Fitting a minibinder to a YlbF family regulator

How can one small protein suit a helical surface where oily side chains lie among amides, acids and lysines? It has to cover nonpolar atoms without stranding polar groups away from water or a partner. That is the problem posed by this site on the YlbF family regulator from Aciduliprofundum.

Target sequence: MTKEDILNKAKELGKALKESDEYKELVEAEKALNEDEETQKLLNDYNAKAQEIQLRQMTGENVNDSMMELQDLEKKIMDSESMKKYSQAEKNFKELIESANQAIVDAMEEEEQKE

The starting binder, a helical protein of 94 residues: DDDDDDDDEEIESIIFRLQILIYFARQAARRARRRGDDDAVEVAETLISRLQYLASILRSLPDDDDDEGSPMVIEAARIAMRAAIQALYDATND

All structures and outcomes here are computational estimates, and none has been measured. A script makes each candidate by substituting residues in the template, the best binder so far. Target residues are marked as such, and all others are the binder's.

Problem: What comes of S to V at position 56 with I to T at position 85?

Solution: The candidate underperforms the starting template in silico. On helix 3, I85 rests against target A50, Q51 and Q54, whereas threonine only grazes the glutamines. Position 56, on helix 2, skims target E98 either way. Neither substitution can be blamed alone.

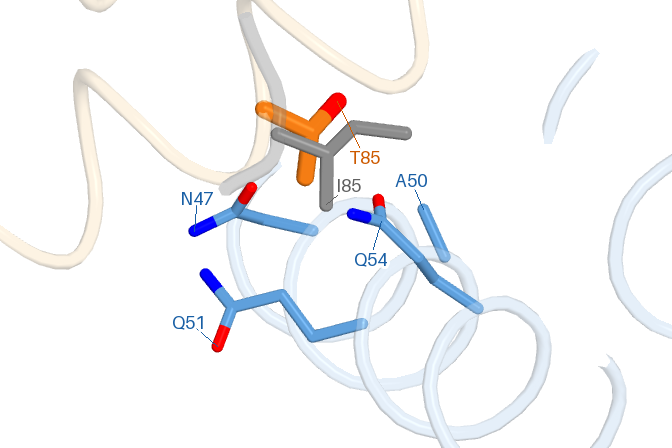
I to T at position 85, with the old side chain gray, the new one orange and target A50, Q51 and Q54 blue. These views use one predicted model apiece and draw its polar contacts as dashes; the text counts only contacts that most of the models share.

Problem: How does T to Q at position 92 fare?

Solution: It is predicted to boost binding and enters the template. Threonine has no lasting target contact from this spot on helix 3. Glutamine lightly meets target N47 and Q51, probably because its longer side chain reaches their amides.

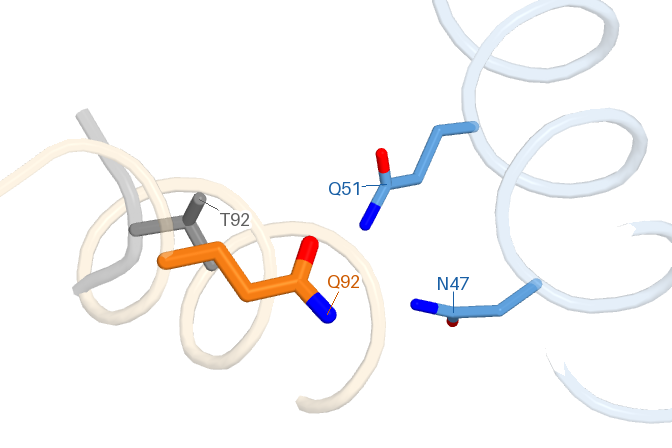
T to Q at position 92, beside target N47 and Q51.

Problem: What about R to H at position 17, Q to A at position 27 and S to K at position 56?

Solution: The calculation strongly disfavors them. Helix 1 loses R17's salt bridge to target E74 and Q27's hydrogen bond to target E30, a likely cost. The shorter, mostly neutral histidine leans on target Y46 instead, while K56 only brushes target E98.

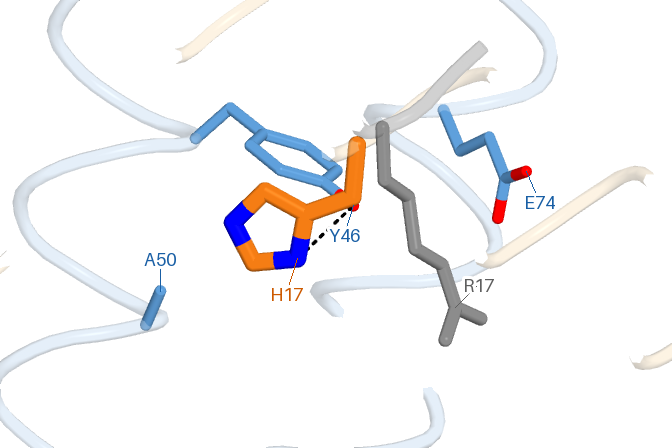
R to H at position 17, near target Y46 and E74.

Problem: What follows from F to R at position 16, Q to K at position 19 and S to H at position 56?

Solution: Predicted binding diminishes. F16 nestles against nonpolar target I77, M78 and M83, while arginine keeps only target M78 of these and approaches the like charge of target K75, plausibly a poor exchange. Position 19 shifts from target S87 to M78, and H56 makes no stable contact.

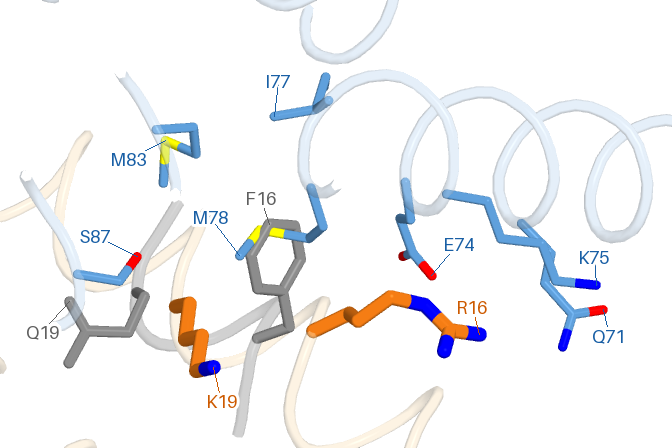
F to R at position 16 and Q to K at position 19, with target K75, M78 and S87.

Problem: How do I to V at position 85, Q to R at position 86 and Q to K at position 92 compare with the template?

Solution: They underperform in silico. V85 and R86 keep their predecessors' partners, and K92 trades a faint touch on target Q51 for one on target N44. Binder R59 nears the like charge of target K91, but no cause is clear.

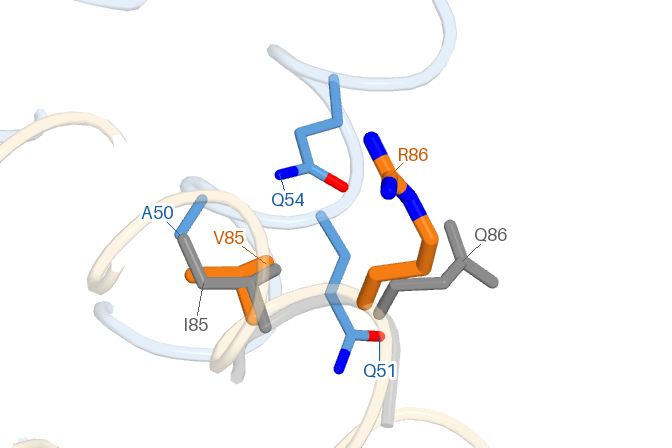
I to V at position 85 and Q to R at position 86, by target A50, Q51 and Q54.

Problem: What happens with Q to W at position 27 and L to H at position 88?

Solution: The pair is predicted to be severely damaging. Tryptophan gives up the hydrogen bond to target E30 and finds no replacement. That loss may outweigh the contacts H88 and Q92 now make with target N47.

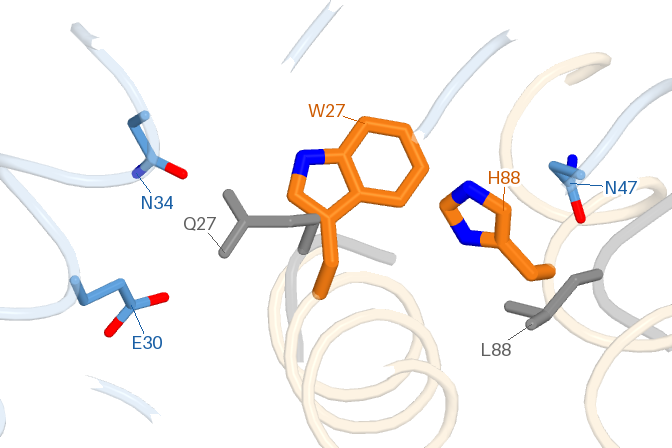
Q to W at position 27 and L to H at position 88, with target E30, N34 and N47.

Problem: And Y to F at position 23 with S to N at position 56?

Solution: Predicted binding diminishes sharply. The ring still lies against target L33, L43 and Y86, but without its hydroxyl it cannot hydrogen-bond to target N34 and Q40. Q27 also lets go of target E30. These losses probably dominate, although N56 gains a hydrogen bond to target E98.

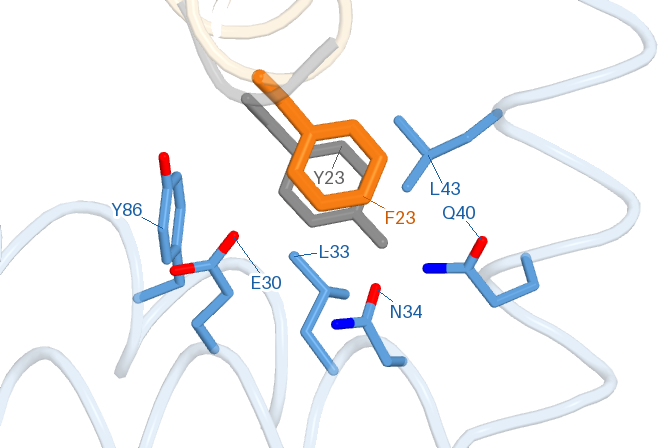
Y to F at position 23, among target L33, N34, Q40, L43 and Y86.

Problem: What do Q to V at position 19 and Q to R at position 52 bring?

Solution: This candidate outperforms the template in silico and replaces it. V19 keeps contact with target S87 and adds the ring of target Y86. R52 turns a hydrogen bond with target E90 into a salt bridge and lies along target F93 and K94, while R26 switches its bridge from target E90 to E30. Either substitution may contribute.

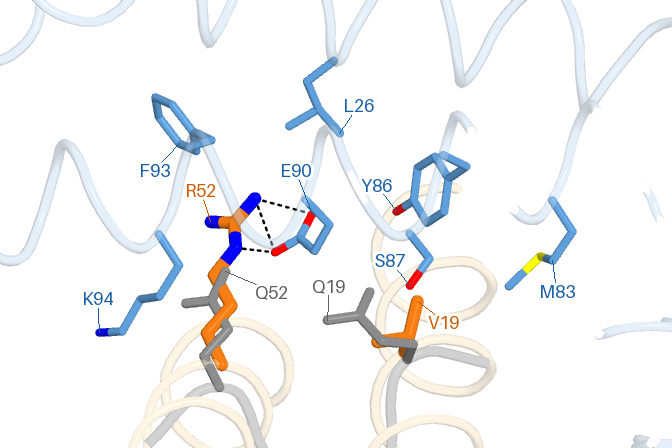
Q to V at position 19 and Q to R at position 52, with target Y86, E90 and F93.

Problem: What is the effect of A to S at position 32 with I to T at position 85?

Solution: They are predicted to be tolerated, and the template stays. Position 32 is off the interface. This time threonine holds target A50 and Q54, and Q86 gains a hydrogen bond to the latter, perhaps compensating for the smaller side chain.

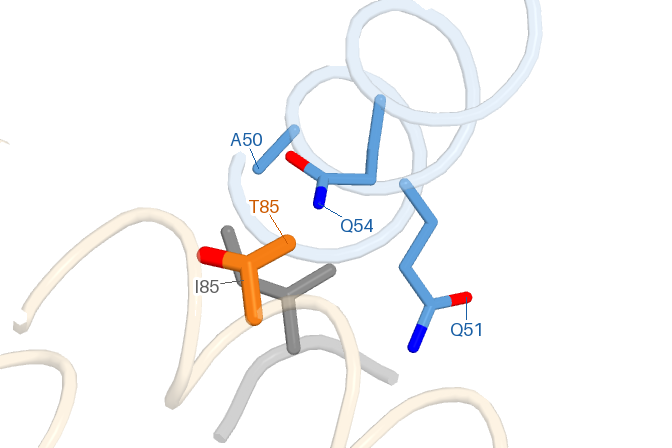
I to T at position 85, against target A50, Q51 and Q54.

Problem: How about R to K at position 17, I to D at position 85 and L to D at position 88?

Solution: The candidate underperforms badly in silico. K17 touches target E74 without a salt bridge, neither aspartate engages the target, and R82 loses its backbone hydrogen bond to target Q54. Carboxylates are costly to dehydrate and may suit this uncharged patch poorly.

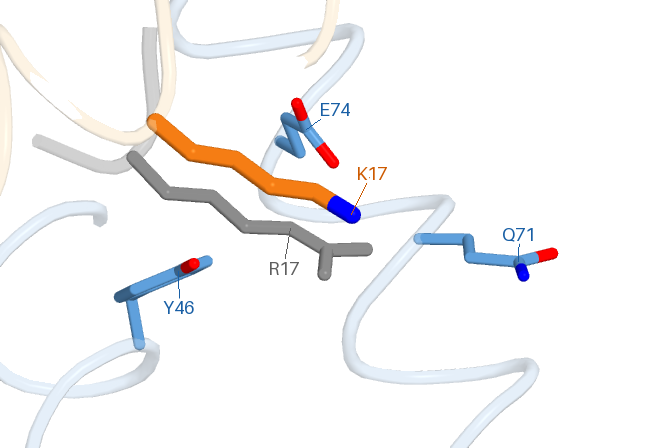
R to K at position 17, near target Y46, Q71 and E74.

Problem: What does A to G at position 55 do?

Solution: Predicted binding is essentially unchanged, so alanine remains. It has no persistent target contact to lose. Glycine just reaches target K94, while S56 slips off it.

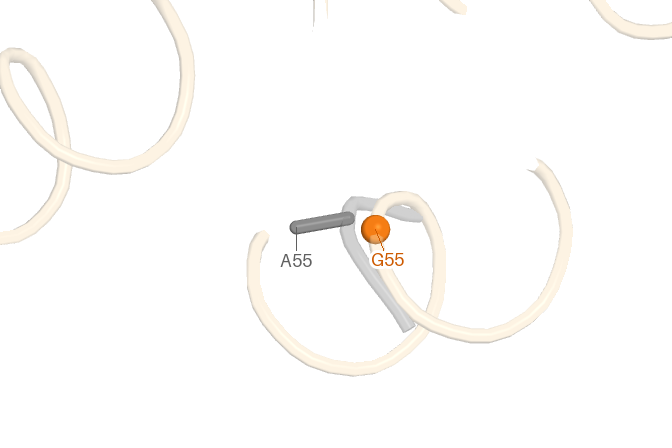
A to G at position 55, with no target residue close enough to draw.

Problem: What results from R to K at position 31 and S to V at position 56?

Solution: The calculation is indifferent, and the template stands. Position 31 engages nothing on the target. V56 rests on target E98 as well as K94, with no evident benefit.

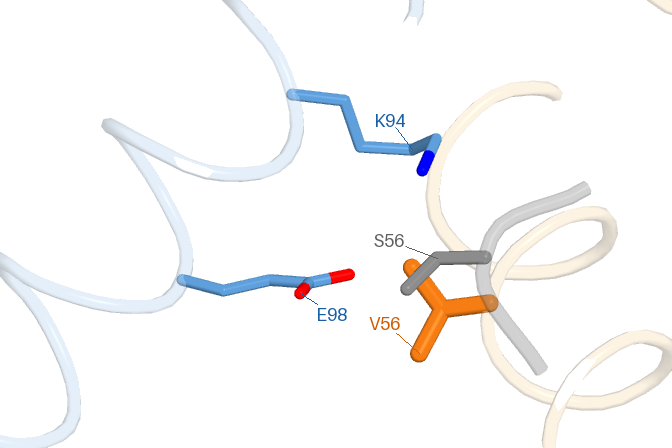
S to V at position 56, beside target K94 and E98.

Problem: Where do I to M at position 20, F to Q at position 24 and R to Q at position 59 lead?

Solution: The set is predicted to be tolerated but is not kept. Methionine, also nonpolar, preserves contact with target L43, Y46 and I77. Q24 swaps ring contacts with target L43 and N47 for a hydrogen bond to the latter, and Q59 leaves target K91 to bond with target K94. Gains and losses may cancel.

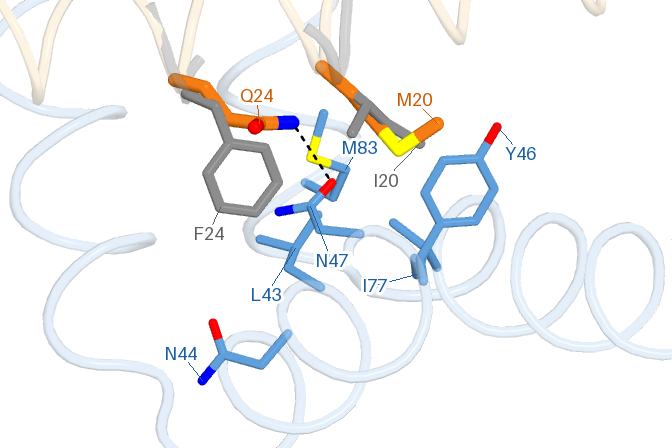
I to M at position 20 and F to Q at position 24, with target L43, Y46, N47 and I77.

Problem: How is R to Y at position 52 judged?

Solution: It is disfavored by the calculation. Tyrosine offers target E90 a hydrogen bond in place of the salt bridge and loses target F93. This lone substitution suggests that arginine's charge and reach matter.

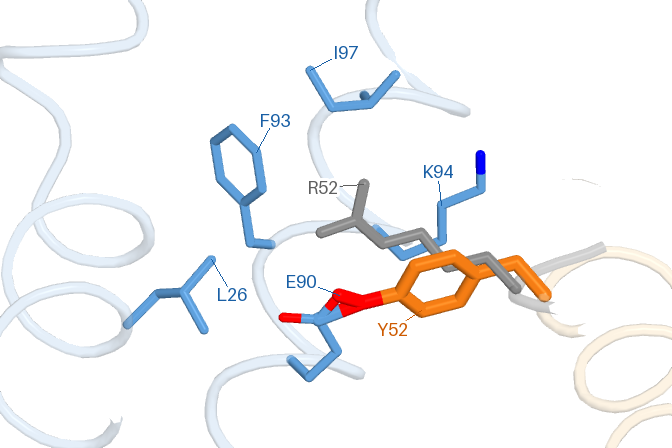
R to Y at position 52, by target E90, F93 and K94.

Problem: What of S to L at position 13, I to A at position 22 and Y to R at position 23?

Solution: They are predicted to be highly damaging. In the template, S13 hydrogen-bonds to target E74, I22 leans on target E90, and Y23 bonds to target N34 and Q40. The candidate cannot be placed reliably on the target, so its contacts offer no explanation.

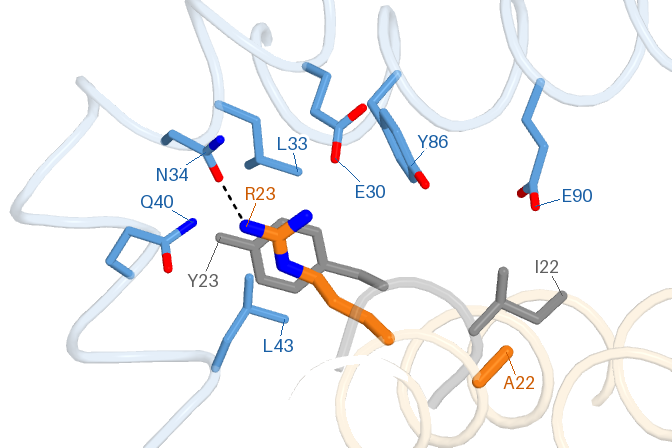
I to A at position 22 and Y to R at position 23, with target N34, Q40 and E90.

Problem: How do R to K at position 17 and V to E at position 19 perform?

Solution: They are predicted to diminish binding. Lysine again forms no salt bridge with target E74. E19 loses target Y86 and brings negative charge near target E90, where repulsion is plausible.

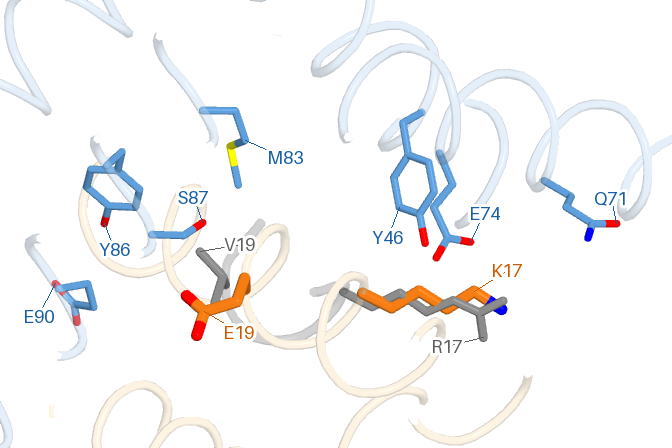
R to K at position 17 and V to E at position 19, with target E74, Y86 and E90.

Problem: What happens with Y to R at position 89?

Solution: It ties with the template in silico and is set aside. Arginine keeps target Q51, adds target L55 and hydrogen-bonds to target Q54. R82 no longer rests on that glutamine, possibly offsetting the gain.

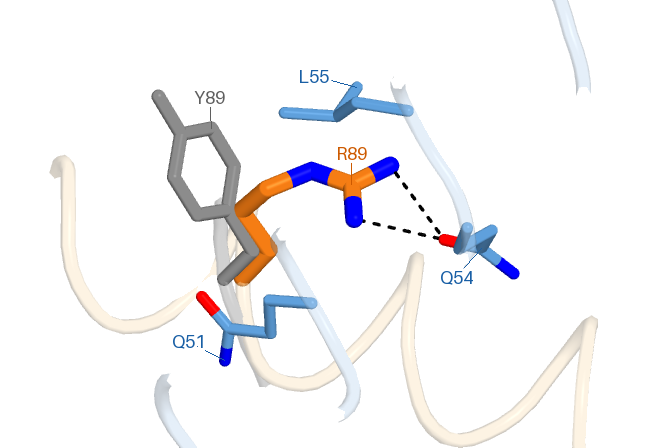
Y to R at position 89, beside target Q51, Q54 and L55.

Problem: What comes of D to N at position 37, R to D at position 59 and V to I at position 73?

Solution: The combination is predicted to be advantageous and becomes the template. R59 lay against target K91, a like charge, whereas D59 forms salt bridges with target K91 and K94. Charge pairing is a plausible cause, though untested alone. Loop position 37 and helix 3 position 73 stay clear of the target but could act indirectly.

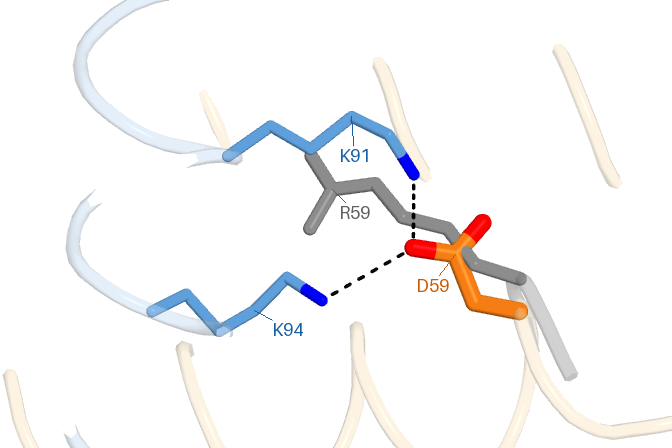
R to D at position 59, facing target K91 and K94.

This last template is the best design overall and far outperforms the start in silico, with a confidently predicted interface. It carries the new residues V19, N37, R52, D59, I73 and Q92.

Final sequence: DDDDDDDDEEIESIIFRLVILIYFARQAARRARRRGNDDAVEVAETLISRLRYLASILDSLPDDDDDEGSPMIIEAARIAMRAAIQALYDAQND

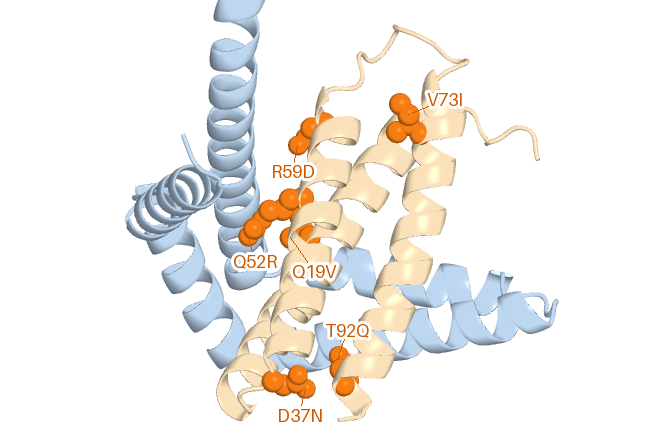
The final complex, with the target pale blue, the binder pale orange and side chains that differ from the start as orange spheres.

The predictions favor an interface built around helix 1. Nonpolar side chains at positions 16, 19 and 20 cover target L43, Y46, I77, M78, M83 and Y86, and tyrosine at 23 supplies both a ring and a hydroxyl for target N34 and Q40. Alongside them, arginine at 17 pairs with target E74 and glutamine at 27 with target E30.

On helix 2 they favor complementary charges, with arginine at 52 for target E90 and aspartate at 59 for target K91 and K94. On helix 3 they favor glutamine at 92, near target N47, and retain isoleucine at 85. Positions 24, 55, 56 and 89 appear more forgiving. Disfavored candidates, mostly carrying several substitutions at once, suggest what to avoid: charge at 16, 19 or 85, loss of the hydroxyl at 23, and replacement of R17, Q27 or R52.